# Editing a nanobody against an XRE family transcriptional regulator

The target is an XRE family transcriptional regulator, or one domain of it: MPYSQDIIDKIGETPKSLGNQLGRWAIYHDFSVVRIAKALGVTRQTVYNWFLGKDIFPAYRDRAEWMLKILQSSHNAEDAWRKVCKDLNLEP

The starting nanobody, numbered sequentially along its chain: DVQLQASGGGSVQAGGSLRLSCVASQNISNFVTVGWYRQVPGSQRERVALILRGRISYAGSVEGRFTISRDNAKNSIYLQMNNLKPEDSAVYYCRAFSLDAYWGQGTQVTVSS

Structure prediction before any mutation:
Amino acid sequence: MPYSQDIIDKIGETPKSLGNQLGRWAIYHDFSVVRIAKALGVTRQTVYNWFLGKDIFPAYRDRAEWMLKILQSSHNAEDAWRKVCKDLNLEP
Amino acid sequence: DVQLQASGGGSVQAGGSLRLSCVASQNISNFVTVGWYRQVPGSQRERVALILRGRISYAGSVEGRFTISRDNAKNSIYLQMNNLKPEDSAVYYCRAFSLDAYWGQGTQVTVSS
Repeated sequence: MPYSQDIIDKIGETPKSLGNQLGRWAIYHDFSVVRIAKALGVTRQTVYNWFLGKDIFPAYRDRAEWMLKILQSSHNAEDAWRKVCKDLNLEP
Repeated sequence: DVQLQASGGGSVQAGGSLRLSCVASQNISNFVTVGWYRQVPGSQRERVALILRGRISYAGSVEGRFTISRDNAKNSIYLQMNNLKPEDSAVYYCRAFSLDAYWGQGTQVTVSS
């Protein structure tokens, strides 16, 4: 699920926050918003709003940090997804 | 930190051609996007041509006249501009994006009637 050029430009122009960094690393690995939304239990629109700088509610902050660390430590999208599925006990 | 150096601008008559070059200080072959933007004073910078993970796209106003290409061995991206029009006059900027955006200083293109 490729990110559009318009979204990539907007994310790259947004000041860095936890959510924006999550977006930059998601783009870097081509890691889909659908997978992030599923893993964090939020909507895709919520994830896009975080990428563009909306504050992350405290209840989701630890999960967002966890996801960011996985993306930063992974070789590619499938490597990241395997780590997510292992941690959440989900089928790949 | 990635440094980009754009060159190849100049003055040309309408119908002419120019080739822009942008050299990166390091390997950019795995970057998410590389491309060319342009800006006319008083207007927002606009996307002209882009390579997004191997997919090429152009602004409608330049499609069929401009060609973006890259040479990964030389850490370079190019913009071949044919059949130039006065409305193509602008400062042209190369850009590379991975986790951060990096911009070249720009090169002026002036097309006279």

Every structure and binding effect described here comes from computation, and none has been measured.

## 1. What do lysine at 52 and isoleucine at 97 do together?

The first mutant has lysine in place of Leu52 in CDR2 and isoleucine in place of Phe97 in CDR3. Both old residues rest on the target's Ile8, and Phe97 also covers its Gly12.

The predicted effect is positive, making this the best design so far. Lys52 hydrogen-bonds to the target's Tyr3 backbone, while Ile97 keeps only Ile8. The binder's Thr33, Arg95 and Ala101 gain contacts with the target's Gln5, Glu13 and Gly12, respectively. Trimming the ring may let the binder settle closer, though neither edit can be credited alone.

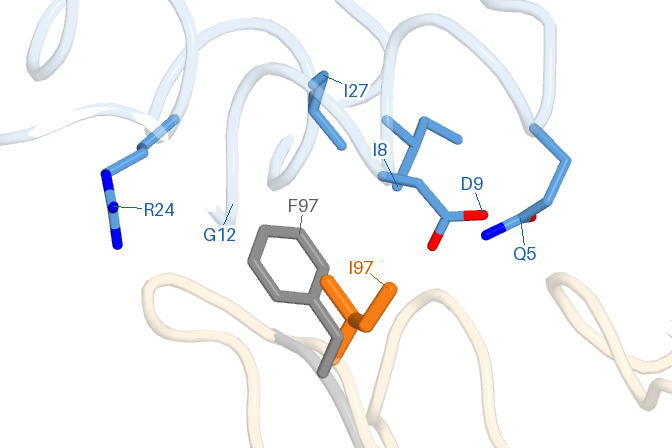
Isoleucine in place of Phe97 near the target's Ile8 and Gly12, with the old side chain gray, the new one orange and target residues blue. In every panel, a dashed line is a polar contact in that particular model; the description keeps to bonds found in a majority of the models.

## 2. How does lysine fare at 33?

This mutant puts lysine in place of Thr33, a CDR1 residue that lies against the target's Gln5 and hydrogen-bonds to it.

The predicted effect is strongly negative, and the edit is dropped. No reliable binding arrangement emerges. A long, charged side chain probably cannot fit where threonine makes its short-range bond.

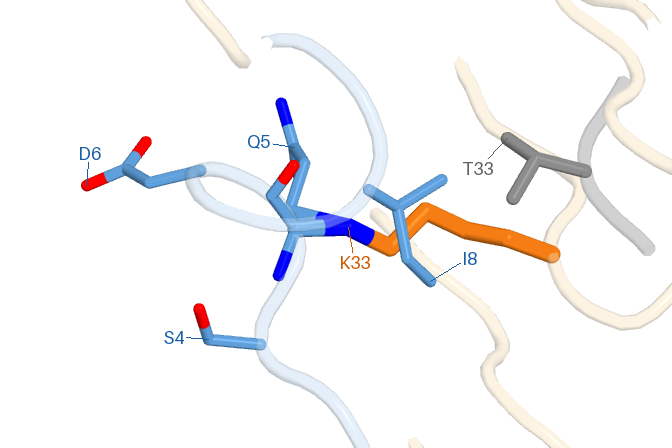
Lysine in place of Thr33, with the target's Ser4, Gln5, Asp6 and Ile8.

## 3. What happens with tyrosine at 100?

Here CDR3 carries tyrosine in place of Asp100, which forms salt bridges with the target's Lys16 and Arg24.

Aspartate stays, because the predicted effect is negative. Tyrosine leans on Arg24 but makes neither salt bridge, suggesting that this basic patch prefers an opposite charge to a ring.

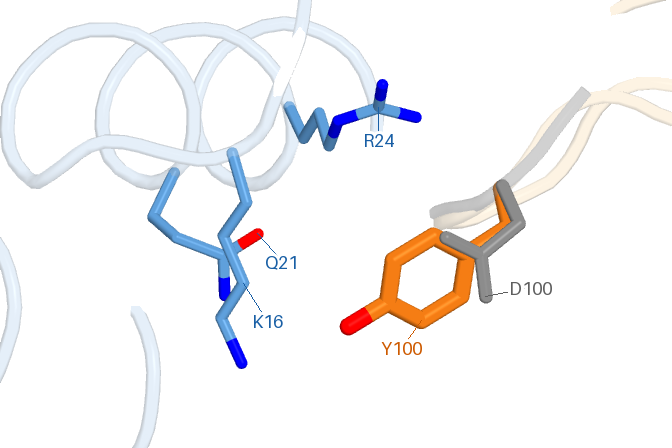
Tyrosine in place of Asp100, with the target's Lys16, Gln21 and Arg24.

## 4. What does glycine do at 95?

The edit is glycine in place of Arg95, the CDR3 residue that pairs with the target's Asp9 and Glu13.

Its predicted effect is negative, so it is set aside. Glycine makes no lasting contact, and the binder's Trp103 loses a hydrogen bond to Glu13. The likely cost is removing a positive charge that faces an acidic helix.

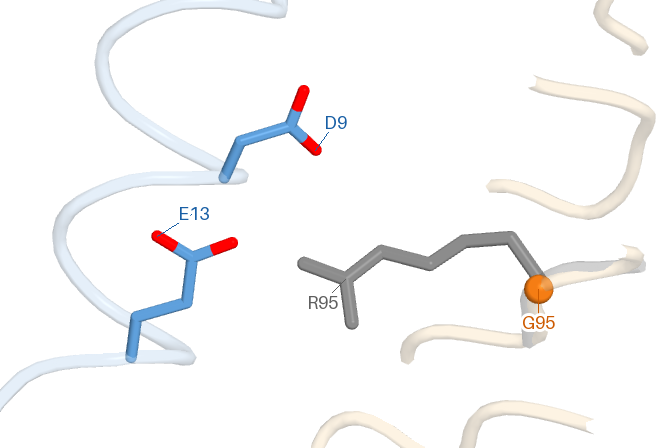
Glycine in place of Arg95, with the target's Asp9 and Glu13.

## 5. How do tyrosine at 53 and leucine at 95 combine?

This mutant has tyrosine in place of Arg53 and leucine in place of Arg95. From CDR2, Arg53 hydrogen-bonds to the backbone of the target's Ile27 and Tyr28 and lies against its Asp30. Arg95 pairs with the target's Asp9 and Glu13.

The pair has a strongly negative predicted effect and is discarded. The binder cannot be placed with confidence. Removing positive charge from separate acidic spots may be responsible, though each edit's share is unknown.

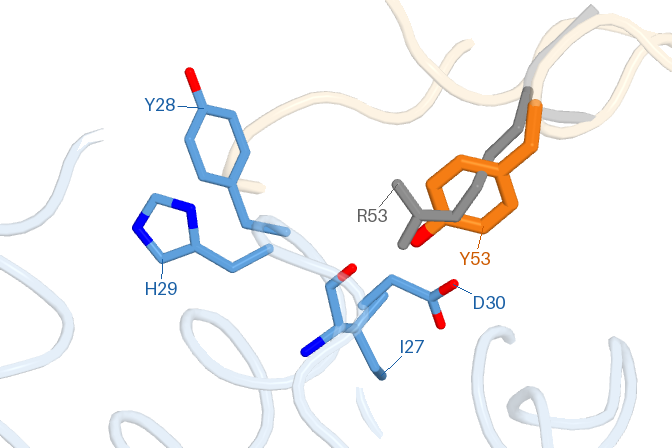
Tyrosine in place of Arg53, laid onto the earlier design's pose beside the target's Ile27, Tyr28, His29 and Asp30.

## 6. What happens with glutamate at 100?

Now the binder has glutamate in place of Asp100, the partner of the target's Lys16 and Arg24.

The predicted effect is neutral, and the best design so far keeps aspartate. Glutamate makes the same salt bridges. Set beside the tyrosine mutant, this suggests that charge matters more here than exact length.

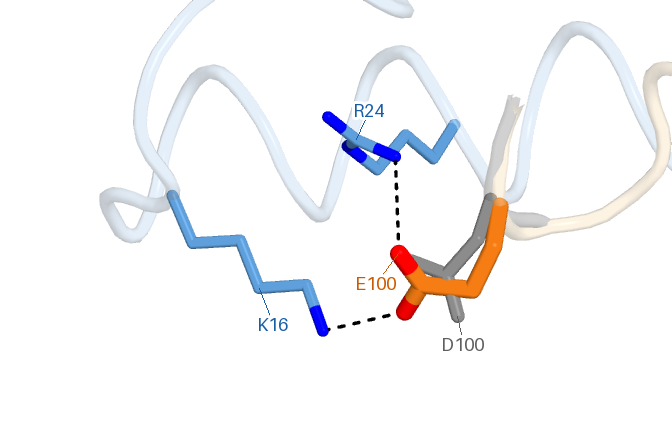
Glutamate in place of Asp100, with the target's Lys16 and Arg24.

## 7. What comes of leucine at 32 with glycine at 53?

The edits are leucine in place of Val32, which touches the target's Ile27 from CDR1, and glycine in place of Arg53, which bonds to the target's Ile27 and Tyr28 backbone and touches Asp30.

Together their predicted effect is strongly negative, and neither is kept. The modelled complex has no dependable arrangement. Glycine cannot replace arginine's side-chain bonds, and leucine may crowd Ile27, so either could be responsible.

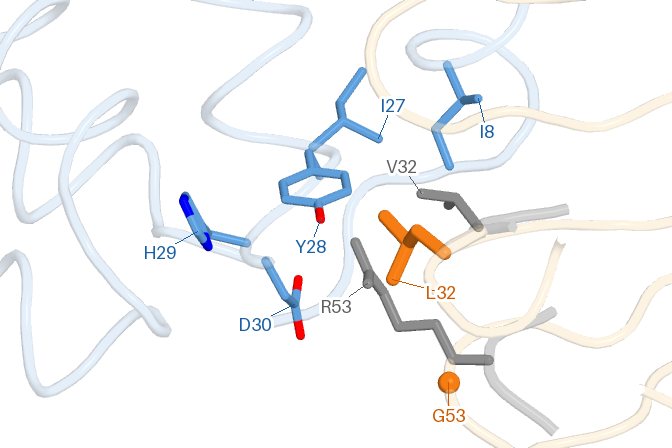
Leucine in place of Val32 and glycine in place of Arg53, with the target's Ile8, Ile27, Tyr28 and Asp30.

## 8. How does arginine fare at 98?

This mutant places arginine in place of Ser98, a CDR3 residue that only grazes the target's Tyr28.

The predicted effect is negative, so serine remains. Arginine does settle against Tyr28, but the binder's Trp103 loses its bond to the target's Glu13. The extra bulk may shift the loop, although the contacts alone do not clearly explain the result.

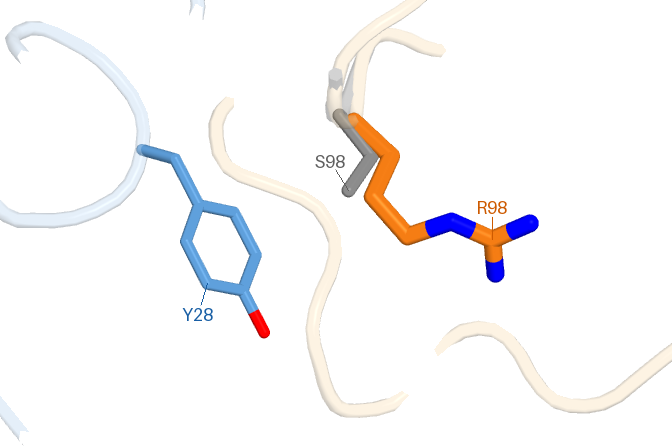
Arginine in place of Ser98, with the target's Tyr28.

## 9. What do histidine at 50 and leucine at 53 do together?

CDR2 takes histidine in place of Leu50, which rests on the target's Gln5, and leucine in place of Arg53, which contacts the target's Ile27, Tyr28 and Asp30.

This mutant is left behind, as its predicted effect is negative. His50 still meets Gln5 and Leu53 still meets Asp30, but the backbone hydrogen bonds disappear. The binder's Val32 leaves Ile27, while its Lys52 gains contact with the target's Ile8. The missing bonds are a plausible cause, though histidine may contribute.

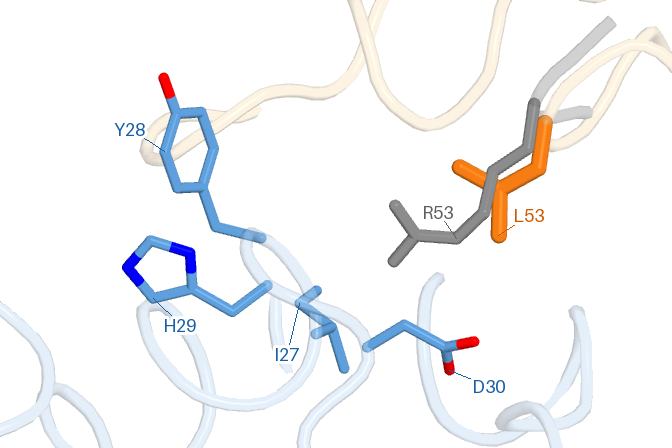
Leucine in place of Arg53, with the target's Ile27, Tyr28, His29 and Asp30.

## 10. How do glutamine at 33 and serine at 97 combine?

Here the binder has glutamine in place of Thr33, which hydrogen-bonds to the target's Gln5, and serine in place of Ile97, which sits on the target's Ile8.

The predicted effect is strongly negative, and both edits are dropped. No trustworthy pose is found. Glutamine, like lysine, may be too long for position 33, while serine offers Ile8 little hydrophobic surface.

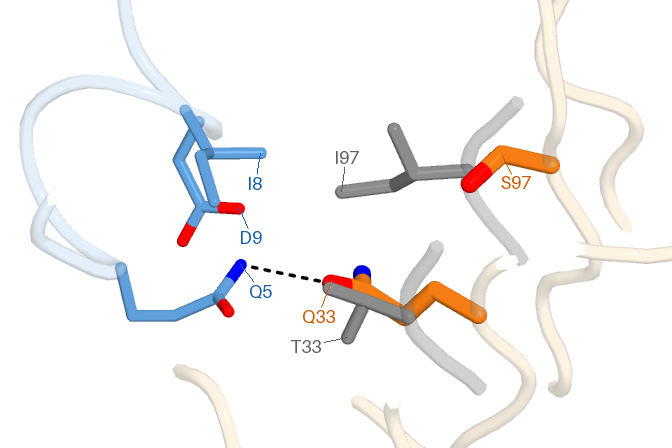
Glutamine in place of Thr33 and serine in place of Ile97, with the target's Gln5, Ile8 and Asp9.

## 11. What comes of asparagine at 52 with valine at 98?

This mutant has asparagine in place of Lys52, which bonds to the target's Tyr3 backbone, and valine in place of Ser98, which brushes the target's Tyr28.

Neither is carried forward, because the predicted effect is strongly negative. The binder's placement becomes uncertain. Asparagine may be too short to reach Tyr3, or branched valine may distort CDR3.

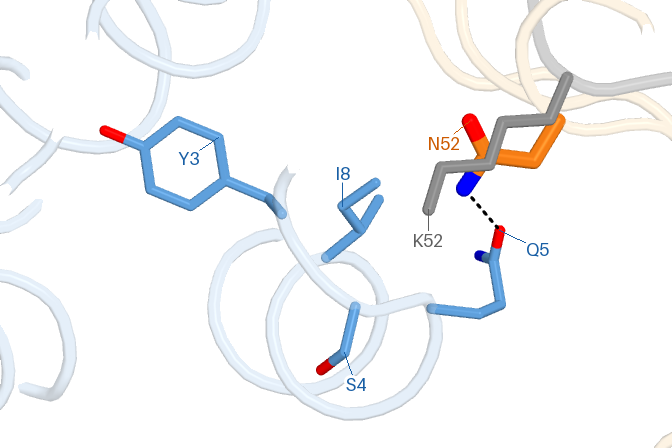
Asparagine in place of Lys52, with the target's Tyr3, Ser4, Gln5 and Ile8.

## 12. What does aspartate do at 101?

The edit is aspartate in place of Ala101, a CDR3 residue lying against the target's Gly12.

Its predicted effect is negative, and it is not kept. Aspartate still touches Gly12, and the binder's Arg95 packs against the target's Asp9. However, the binder's Leu99 stops packing on the target's Arg24, and its Trp103 loses the bond to Glu13. An acid so near Glu13 may be repelled, nudging the loop.

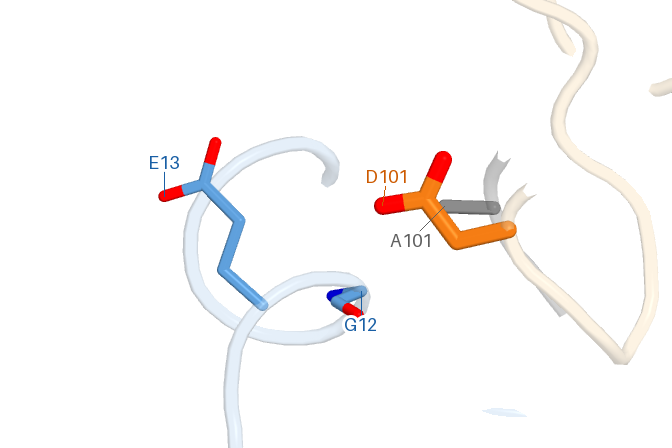
Aspartate in place of Ala101, with the target's Gly12 and Glu13.

## 13. How do lysine at 95 and threonine at 101 combine?

CDR3 receives lysine in place of Arg95, which pairs with the target's Asp9 and Glu13, and threonine in place of Ala101, which rests on the target's Gly12.

The predicted effect is positive, and this becomes the best design so far. Lys95 pairs only with Asp9, Thr101 hardly reaches Gly12, and the binder's Trp103 no longer bonds to Glu13. These contacts do not explain the gain, and neither edit is tested alone. They do suggest that Glu13 is dispensable, and that the earlier glycine at 95 suffers mainly from losing Asp9.

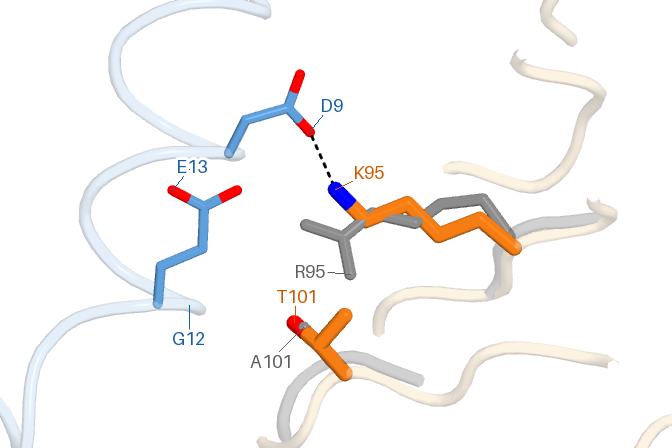
Lysine in place of Arg95 and threonine in place of Ala101, with the target's Asp9, Gly12 and Glu13.

## 14. What happens with aspartate at 53?

This mutant has aspartate in place of Arg53, which now hydrogen-bonds to the target's Ile27 backbone and lies against its Asp30.

Arginine stays, since the predicted effect is strongly negative. Asp53 holds no persistent contact. It cannot donate a side-chain hydrogen bond to a backbone carbonyl, and Asp30 probably repels it. As a lone edit, it gives the clearest evidence that this position matters.

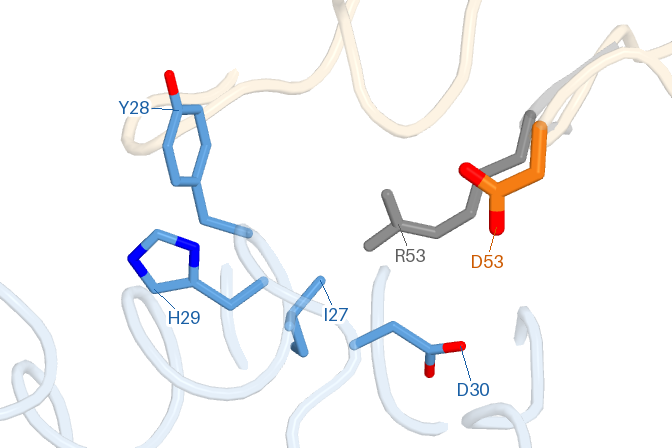
Aspartate in place of Arg53, with the target's Ile27, Tyr28, His29 and Asp30.

## 15. How does proline fare at 50?

The edit is proline in place of Leu50, the CDR2 residue resting on the target's Gln5.

With a positive predicted effect, this mutant takes over as the best design so far. Proline keeps the Gln5 contact. The binder's Val32 now reaches the target's Ile8, while in the framework Tyr37 hydrogen-bonds to Gln5 and Arg47 packs against the target's Asp6. The compact ring probably lets these neighbors approach the helix more closely.

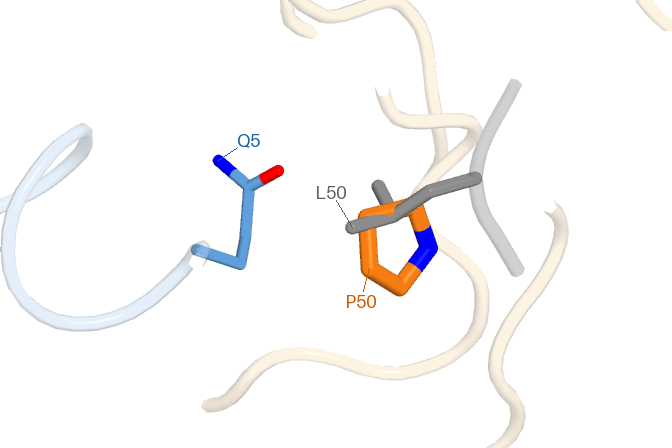
Proline in place of Leu50, with the target's Gln5.

## 16. What do leucine at 97 and phenylalanine at 99 do together?

CDR3 has leucine in place of Ile97, which touches the target's Ile8, and phenylalanine in place of Leu99. Leu99 nestles against the target's Arg24, Trp25 and Tyr28, and its backbone hydrogen-bonds to Arg24.

The predicted effect is strongly negative, so both edits are dropped. Leu97 keeps Ile8, and Phe99 keeps everything except the packing on Arg24. The binder's Thr101 gains a bond to the target's Gly12 backbone, but Val32 leaves the target's Ile27, Tyr37 loses its bond to Gln5, and Arg53 stops packing on Asp30. Such scattered losses suggest that the reshaped side chains, singly or together, tilt the binder.

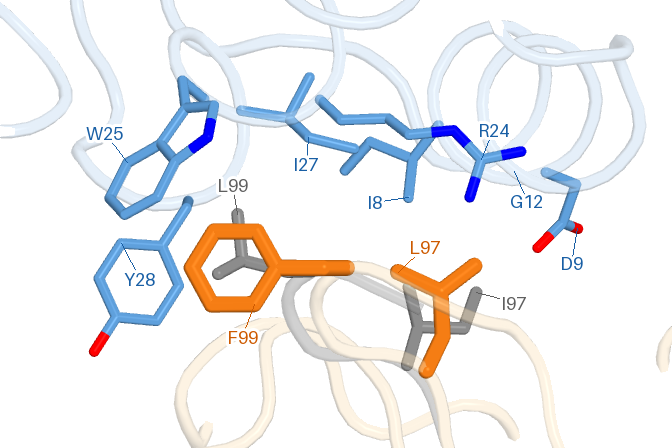
Leucine in place of Ile97 and phenylalanine in place of Leu99, with the target's Ile8, Arg24, Trp25 and Tyr28.

## What does this target want from a binder?

The overall best design is mutant 15, which carries Pro50, Lys52, Lys95, Ile97 and Thr101. Its predicted binding is far better than the starting nanobody's, and its interface is modelled with confidence.

Its sequence is: DVQLQASGGGSVQAGGSLRLSCVASQNISNFVTVGWYRQVPGSQRERVAPIKRGRISYAGSVEGRFTISRDNAKNSIYLQMNNLKPEDSAVYYCKAISLDTYWGQGTQVTVSS

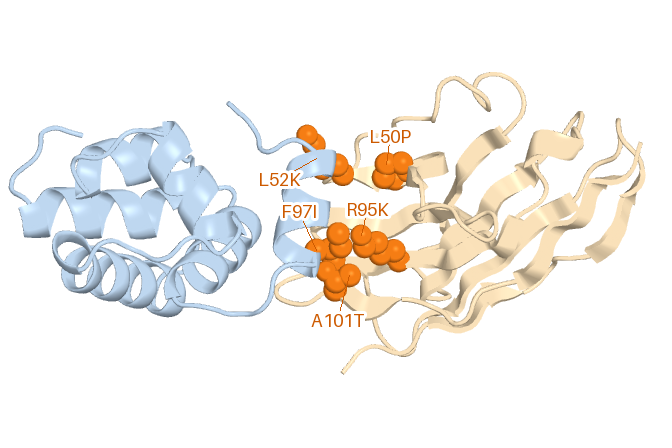
The whole final complex, with the target pale blue, the binder pale orange and side chains that differ from the start as orange spheres.

Along the target's first helix, the predictions favor positive charge opposite Asp6 and Asp9, supplied by the binder's Arg47 and Lys95, with Tyr37 bonding to Gln5 and Asp9. They favor compact residues around the target's Gln5, namely Thr33 and Pro50. The binder's Val32 and Ile97 give Ile8 modest hydrophobic partners, and Lys52 reaches past it to the target's Tyr3 backbone.

Around the target's second helix, they favor the binder's Leu99 against Arg24, Trp25 and Tyr28, an acid of either length at 100 for Lys16 and Arg24, and Arg53 for the backbone of Ile27 and Tyr28.

The predictions weigh against replacing the binder's Arg53, stripping the charge from 95 or 100, lengthening 33, putting arginine at 98 or placing aspartate at 101. Enlarging 32 or 99 and shortening 52 or 97 also look risky, though that evidence comes only from paired edits.